Q: A glutamine on a helix of the target meets both a loop and a helix of this 74-residue minibinder. The target is a YdhG-like domain-containing protein from Chloroflexota.

Target sequence: MKTIDTHGSFDDALAGSSDRVQGIARRLRELIADVYPDVVEVPWPKQRIIGYGVGPKKMSEHFCYIGAHREYANLGFYYGTDLPDPEGLMEGTGKKLRHIKVRDAEGIGQSPLRNYIQLALDERKQALGLEK

Starting binder: HPITMEEIRKILVAAVVEEMKKQSPLTQFTADQIYKIMDKAFSKHEGVKELSKEEYEQLYDNVWMEIMEVILEQ

Computed backbone of the complex, before any changes:
């Protein structure tokens, strides 16, 4: 995993969130890196989000993000409307963005979230003409 | 006819984005500043007062996420 901390660190993006929300975010970060070890991480502390991509470009190269909410973390998908939703977990009303609310850190590694991250990665690789 | 959740959401997104644009470029806002603008807009809308706690929280998250999409597309 390569981190581009031009705007601040992963920890800076979580500042002001509870220890519980920070714990959830760290488990999601580990899961994303496990799915795609070469992922590019770009924190955005002003918006309390951390973007994850095949490259550093937010909308064109990012496939998911972690968003810190007051009581949960969002696992968000920049092109969520283009993804299958096999477990019916995605929420949102935006043109492209969808998210899954993650309220606890327990079981994240054994959850359907891995599959959603993989689907998002595959969508971005295909959209950019990268190896399938 | 009764105003729908979708109609309320669209009204609130527009109101928040308009207020943000009056203050500064959209990419300059912190999350806390956006929350404050959202809270004010939500407190003014009569349709929001009739929502359950669960409906209010879902609407709030959906408005937030749509505002983030607008910012991210800048």
């Amino acid at each position: 995993m390569k981190t581009i901390d031009t705007h601040g660190s992963f920890d800076d993006a979580l500042a002001g969130s509870s220890d519980r929300v920070q714990g959830i975010a760290r488990r999601l970060r580990e899961l994303i890196a496990d799915v795609y070890p070469d992922v590019v991480e770009v924190p955005w502390p002003k918006q309390r989000i951390i973007g994850y991509g095949v490259g550093p470009k937010k909308m064109s190269e990012h496939f998911c993000y972690i968003g810190a909410h007051r009581e949960y973390a969002n696992l968000g998908f920049y092109y969520g409307t283009d993804l299958p939703d096999p477990e019916g977990l995605m929420e949102g009303t935006g043109k492209k963005l969808r998210h899954i609310k993650v309220r606890d850190a327990e079981g994240i590694g054994q959850s359907p979230l891995r599959n959603y991250i993989q689907l998002a990665l595959d969508e971005r690789k295909q959209a950019l003409g990268l190896e399938k | 006819h009764p105003i729908t959740m979708e109609e309320i959401r669209k009204i609130l997104v527009a109101a928040v984005v308009e207020e943000m644009k009056k203050q500064s470029p959209l990419t300059q806002f912190t999350a806390d500043q956006i929350y404050k603008i959202m809270d004010k807009a939500f407190s003014k809308h009569e349709g929001v007062k009739e929502l359950s706690k669960e409906e209010y929280e879902q609407l709030y998250d959906n408005v937030w996420m749509e505002i983030m999409e607008v910012i991210l597309e800048q």

How are the designs judged?

A: Every structure and every verdict on binding here comes from computation, not from experiment. Each design is made from the running best and compared with it.

Q: What does swapping the binder's lysine 40 to glutamate do? It sits in helix 2, with no lasting target contact.

A: The swap is predicted to be neutral, and the start remains the running best. Glu40 also stays clear of the target, which probably explains why reversing the charge matters little.

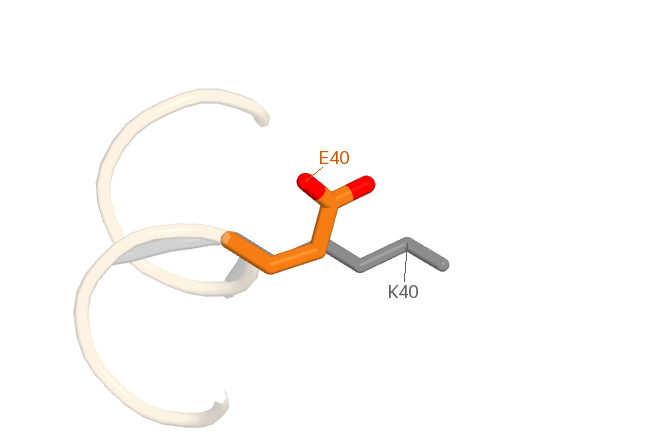
Lysine 40 to glutamate, with no target residue near enough to draw; close-ups show old side chains in gray, new ones in orange and target residues in blue. The close-ups each come from a single predicted structure, whose polar contacts are dashed; the text counts only contacts that most of the models share.

Q: What about glutamine 28 to glutamate in the loop, with tryptophan 64 to tyrosine in helix 4? The old residues graze the target's Lys46 and Gln47, respectively.

A: The modelled interface improves, and both swaps carry forward. Glu28 forms a salt bridge with Lys46, binder Thr27 gains a backbone hydrogen bond to Gln47, and Tyr64 remains peripheral. The charge pair is a plausible cause, though neither swap is tested alone.

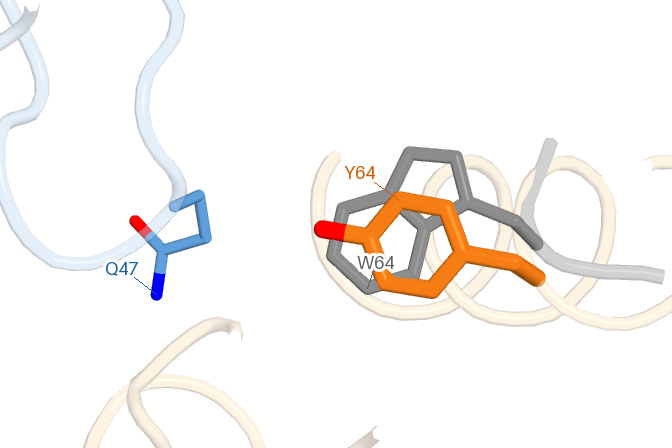
Tryptophan 64 to tyrosine, beside target Gln47.

Q: In helix 4, binder Glu69 hydrogen-bonds to the backbone of target Lys95, Lys96 and Leu97. How does glutamate 69 to methionine fare?

A: Predicted binding is weaker, so glutamate stays. Methionine rests against target Met59 and Leu97, but that greasy contact apparently cannot replace a carboxylate's bonds to the loop backbone.

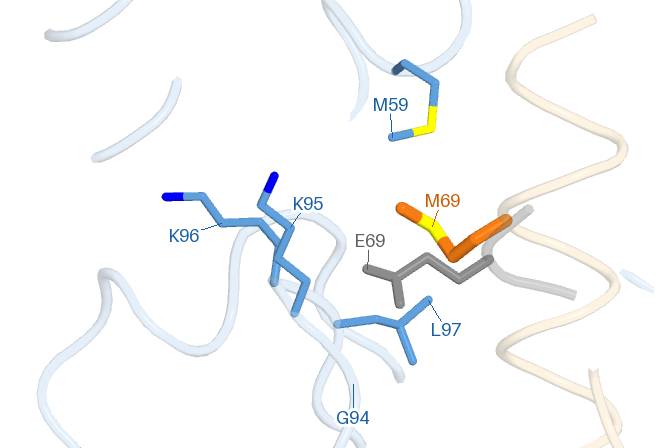
Glutamate 69 to methionine, with target Met59 and Gly94 through Leu97.

Q: Suppose we combine threonine 30 to tryptophan, aspartate 61 to leucine and glutamate 66 to threonine? On the target, Thr30 brushes Lys46, Asp61 bonds with Tyr72 and Lys101, and Glu66 hydrogen-bonds to Thr93.

A: The set is predicted to be highly deleterious and is dropped. No reliable binding arrangement emerges. Lost polar bonds or added bulk could be responsible.

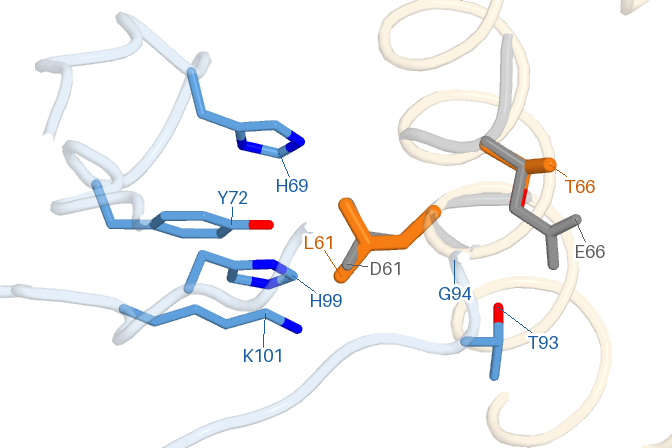
Aspartate 61 to leucine and glutamate 66 to threonine, overlaid on the earlier pose near target Tyr72, Thr93 and Lys101.

Q: And methionine 65 to glutamine, in helix 4? The methionine only skims the target's Tyr65, Asn74, Leu97 and His99.

A: This is predicted to boost binding and becomes the running best. Gln65 hydrogen-bonds to target Tyr65, His69 and Asn74 and lies against His99. An amide seems to suit this polar patch, even though binder Asp61 loses its bonds to Tyr72 and Lys101.

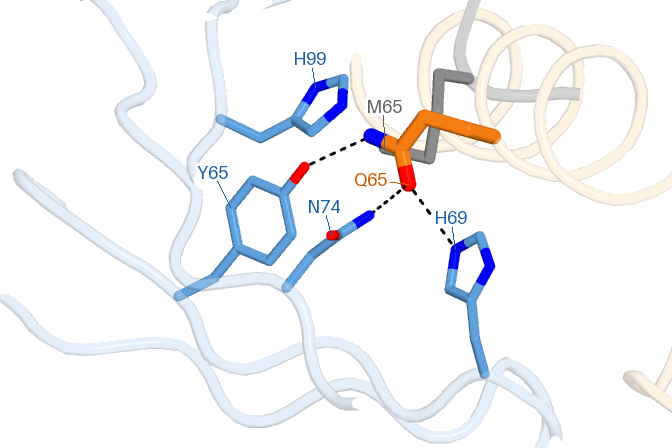
Methionine 65 to glutamine, among target Tyr65, His69, Asn74 and His99.

Q: What of glutamate 28 to aspartate, phenylalanine 29 to glutamine and aspartate 61 to valine? Glu28 now just grazes target Lys46, Phe29 has a backbone hydrogen bond to target Gln47, and Asp61 pairs with target Arg70.

A: The modelled interface deteriorates sharply, leaving the binder's placement uncertain, and none is kept. Removing Asp61's charge may contribute, but so may the loop swaps.

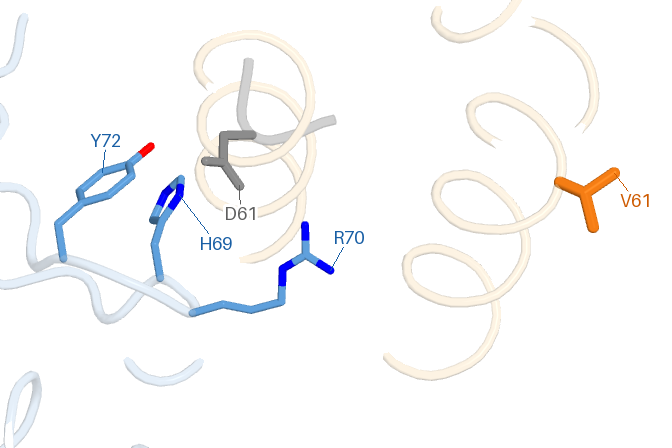
Aspartate 61 to valine, overlaid on the earlier pose near target His69, Arg70 and Tyr72.

Q: Does glutamine 23 to threonine matter? This helix 1 position has no persistent target contact.

A: It is predicted to be beneficial and is kept. Thr23 does not engage the target either, so the contacts leave the gain unexplained.

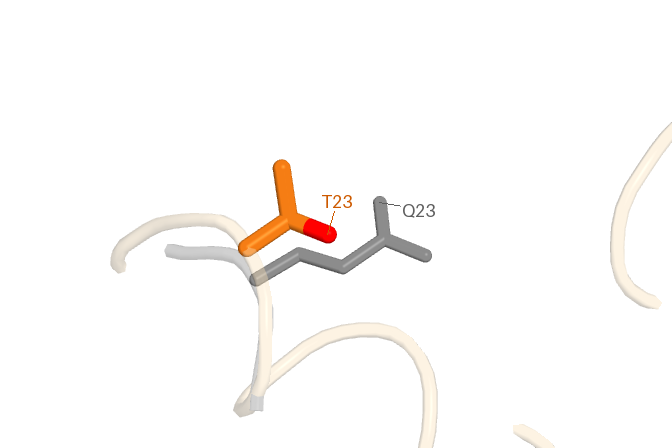
Glutamine 23 to threonine, with no target residue close enough to show.

Q: How about glutamate 19 to leucine, methionine 68 to leucine and valine 70 to alanine? Only Met68 sits against the target, at Gln47 and Ile49.

A: Predicted binding is much weaker, with no dependable pose, and the running best stands. The swaps outside the interface might disturb the binder's own helices, but the three effects cannot be separated.

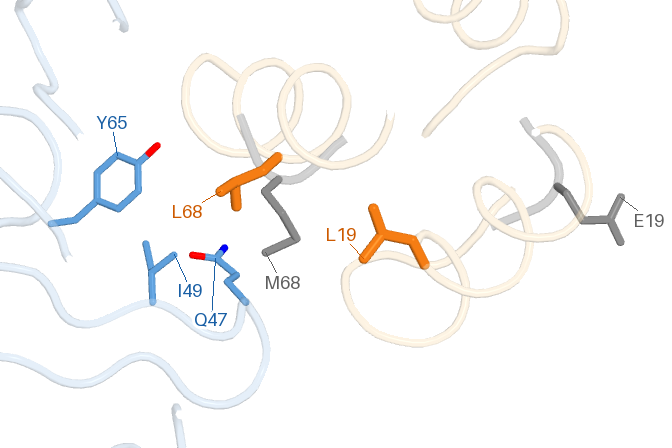
Methionine 68 to leucine and glutamate 19 to leucine, with target Gln47, Ile49 and Tyr65.

Q: Binder Glu66 now makes only glancing contact with target Thr93. What follows from glutamate 66 to asparagine?

A: The swap is predicted to be harmless, but is not adopted. Asn66 hydrogen-bonds to Thr93, as glutamate does in some models, so it probably adds little.

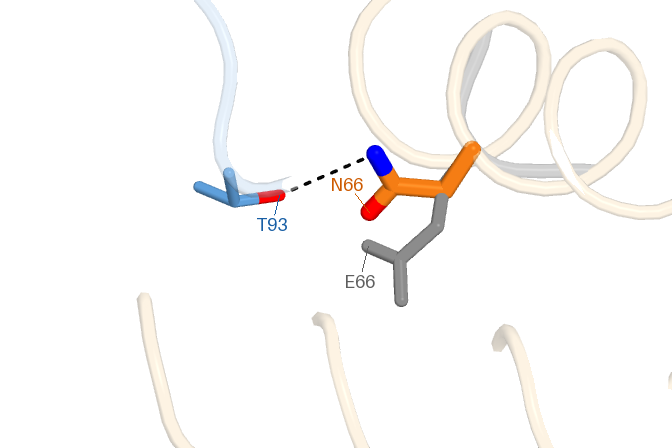
Glutamate 66 to asparagine, beside target Thr93.

Q: Take histidine 1 to glycine, tyrosine 35 to glutamate and methionine 68 to leucine. His1 has no regular target partner, Tyr35 leans on target Arg70, and Met68 on target Gln47 and Ile49. What happens?

A: Predicted binding is stronger, and all three join the running best. Leu68 keeps methionine's contacts and adds target Tyr65, while Gly1 and Glu35 make no stable ones. Binder Asp61 regains its salt bridge to target Lys101. Branched leucine may fit the hydrophobic patch better, though it also appears in the rejected trio and cannot take sole credit.

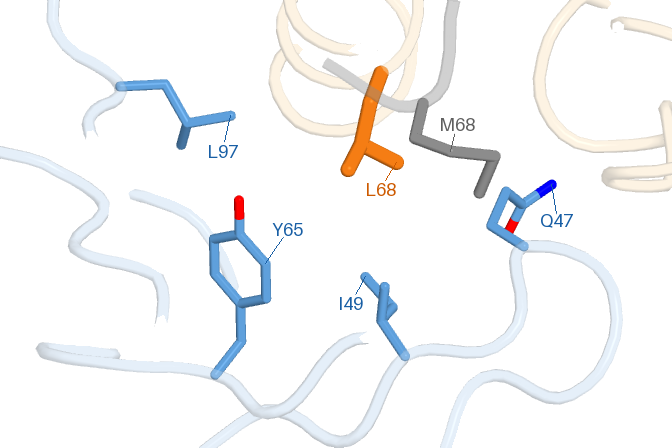
Methionine 68 to leucine, among target Gln47, Ile49, Tyr65 and Leu97.

Q: What about leucine 68 to phenylalanine, glutamate 69 to lysine and glutamate 73 to threonine? Leu68 covers that patch, Glu69 holds the target's loop backbone, and Glu73 touches target Met59 and pairs with Lys95.

A: Together they are predicted to be very harmful and are discarded. The binder finds no convincing position. Plausibly, losing two acids and adding a positive charge suits the lysine-bearing loop poorly, and phenylalanine may crowd the patch.

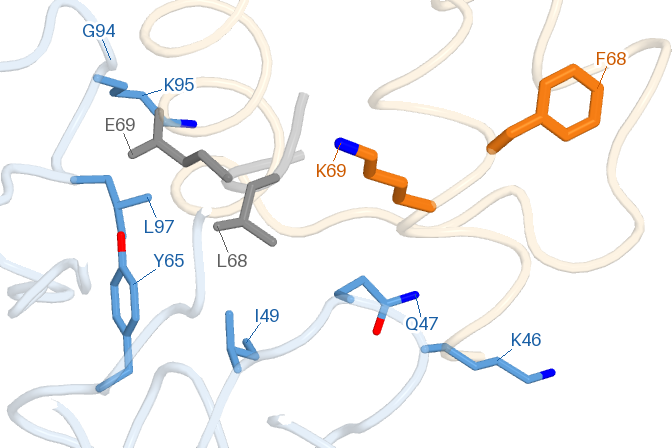
Leucine 68 to phenylalanine and glutamate 69 to lysine, overlaid on the earlier pose near target Ile49, Tyr65, Lys95 and Leu97.

Q: And arginine 9 to lysine, glutamate 28 to aspartate and leucine 68 to glutamate? Arg9 lies against target Thr93, Glu28 pairs with target Lys46, and Leu68 has the same patch.

A: These are predicted to diminish binding greatly, so none carries forward. Lys9 loses Thr93, and the shorter Asp28 hardly reaches Lys46. Glu68 hydrogen-bonds to target His69 and Asn74, but placing its charge against Ile49 is probably costly.

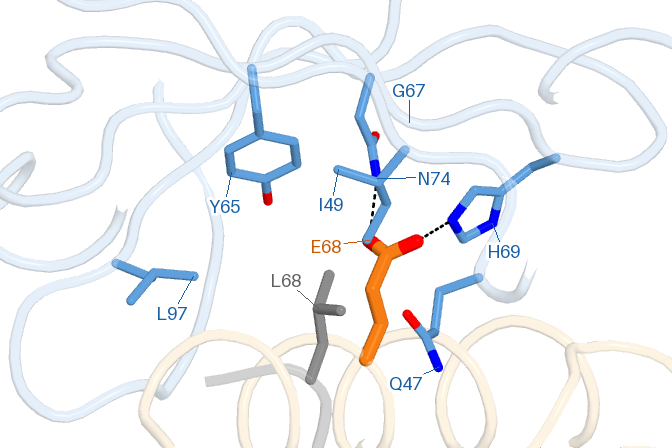
Leucine 68 to glutamate, with target Ile49, Tyr65, His69 and Asn74.

Q: What does arginine 9 to lysine do alone, where helix 1 meets target Thr93?

A: The modelled interface is about as good as before, and arginine stays. Here Lys9 touches and hydrogen-bonds to Thr93, which suggests the previous loss owes more to the swaps at 28 and 68.

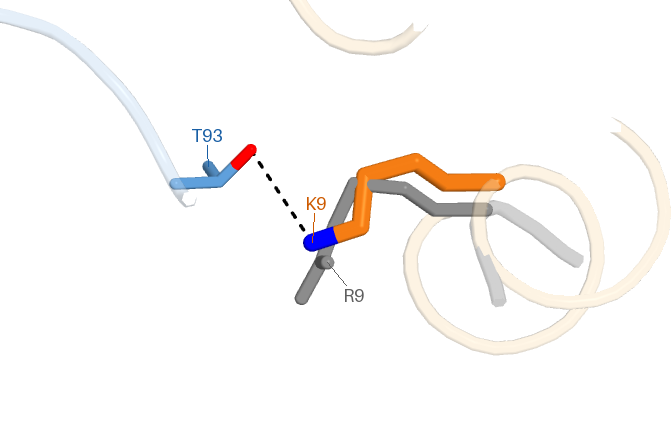
Arginine 9 to lysine, beside target Thr93.

Q: In helix 4, binder Ile71 rests on target Gln47. How does isoleucine 71 to tyrosine fare?

A: The modelled interface deteriorates, so isoleucine remains. Tyr71 gains a hydrogen bond to Gln47, but binder Thr27 and Leu68 lose their contacts with that residue, and Glu28 loses its salt bridge. The larger ring may displace its neighbours.

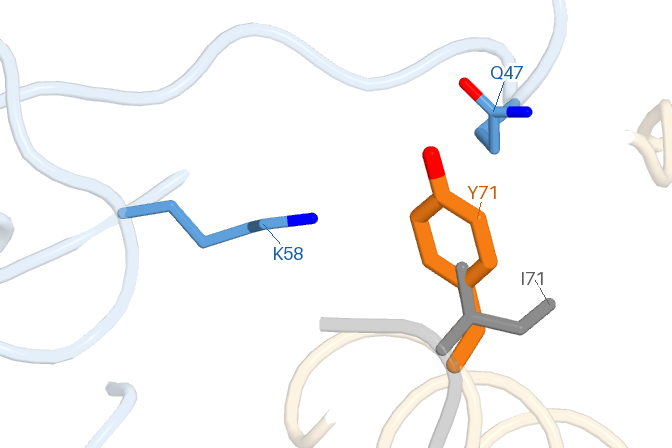
Isoleucine 71 to tyrosine, with target Gln47 and Lys58.

Q: And alanine 31 to tyrosine, in helix 2? The alanine bonds backbone to backbone with target Lys46 and touches Arg48.

A: It is predicted to be neutral and is not kept. Tyr31 preserves both contacts and adds a hydrogen bond to target His69. The backbone may matter more here than the side chain.

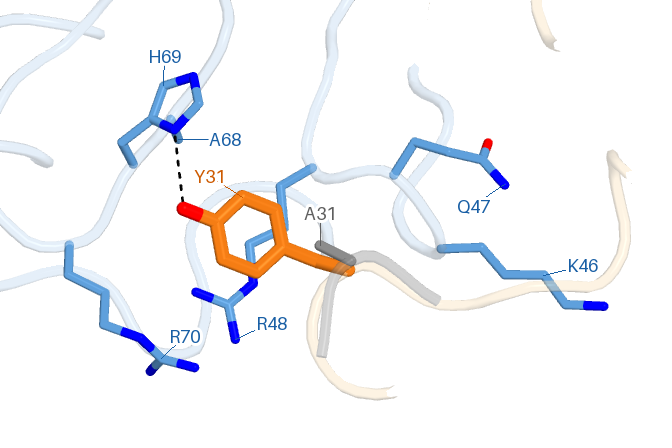
Alanine 31 to tyrosine, near target Lys46, Arg48 and His69.

Q: What about aspartate 61 to valine with glutamate 73 to phenylalanine? These acids pair with target Lys101 and Lys95, respectively, though Asp61 also lies near the like-charged target Glu91.

A: Predicted binding is far weaker, no trustworthy complex forms, and both are dropped. Losing two salt bridges probably outweighs any relief from repulsion.

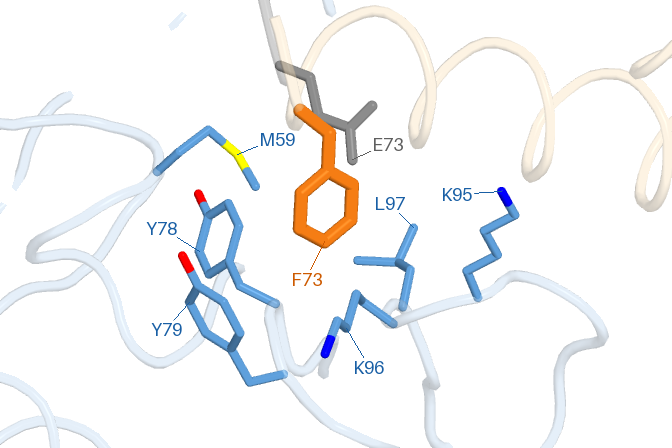
Glutamate 73 to phenylalanine, near target Met59, Tyr78 and Lys95.

Q: How do asparagine 62 to tyrosine, leucine 68 to serine and glutamate 69 to leucine do? Asn62 touches target Thr93, Leu68 the patch around target Ile49, and Glu69 the target's loop backbone.

A: They are predicted to be strongly deleterious and are left out. The model cannot place the binder with confidence. Serine likely leaves the patch underfilled, and leucine cannot make glutamate's hydrogen bonds, but no swap is isolated.

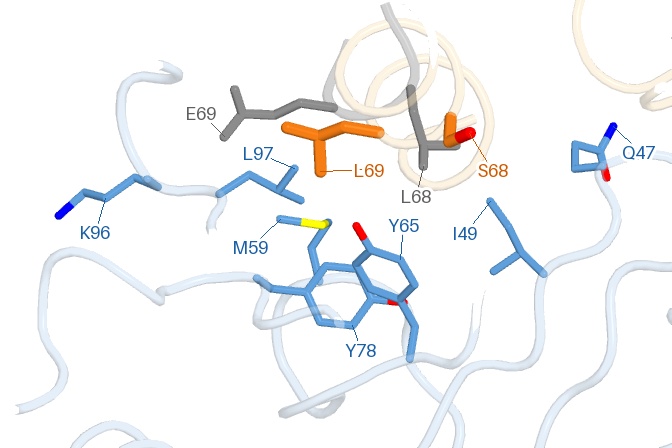
Glutamate 69 to leucine and leucine 68 to serine, with target Ile49, Tyr65, Lys96 and Leu97.

Q: Which design is best overall?

A: The one carrying Gly1, Thr23, Glu28, Glu35, Tyr64, Gln65 and Leu68. Its interface is confidently modelled, and its predicted binding is far stronger than the start's.

Its sequence: GPITMEEIRKILVAAVVEEMKKTSPLTEFTADQIEKIMDKAFSKHEGVKELSKEEYEQLYDNVYQEILEVILEQ

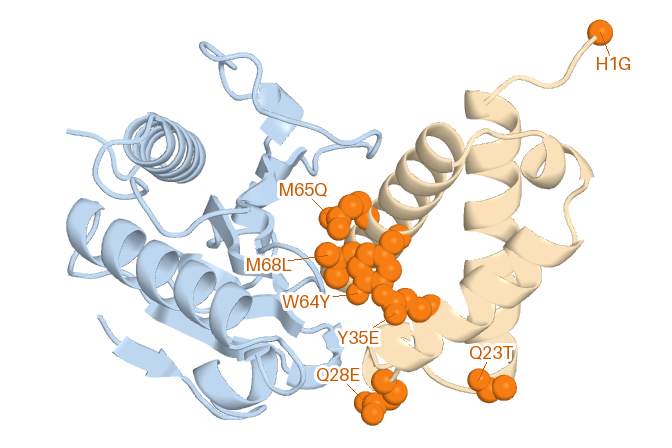
The final complex, with the target pale blue, the binder pale orange and side chains that differ from the start as orange spheres.

Q: What does this target want from a binder?

A: The predictions favor two contact regions. In one, binder residues 27, 29 and 31 make backbone hydrogen bonds with target Lys46 and Gln47, and a glutamate at 28 reaches Lys46.

In the other, helix 4 offers glutamine at 65 to the polar groups around target Tyr65, and a medium hydrophobic side chain at 68 to target Ile49. Aliphatic residues at 71 and 72 add packing, glutamate at 69 holds the target's backbone from Lys95 to Leu97, and acids at 61 and 73 meet target Lys101 and Lys95.

The predictions disfavor methionine at 69 and tyrosine at 71. On the less direct evidence of combined swaps, they also argue against removing the acids at 61 and 73, shortening Glu28, or making position 68 charged, small or aromatic.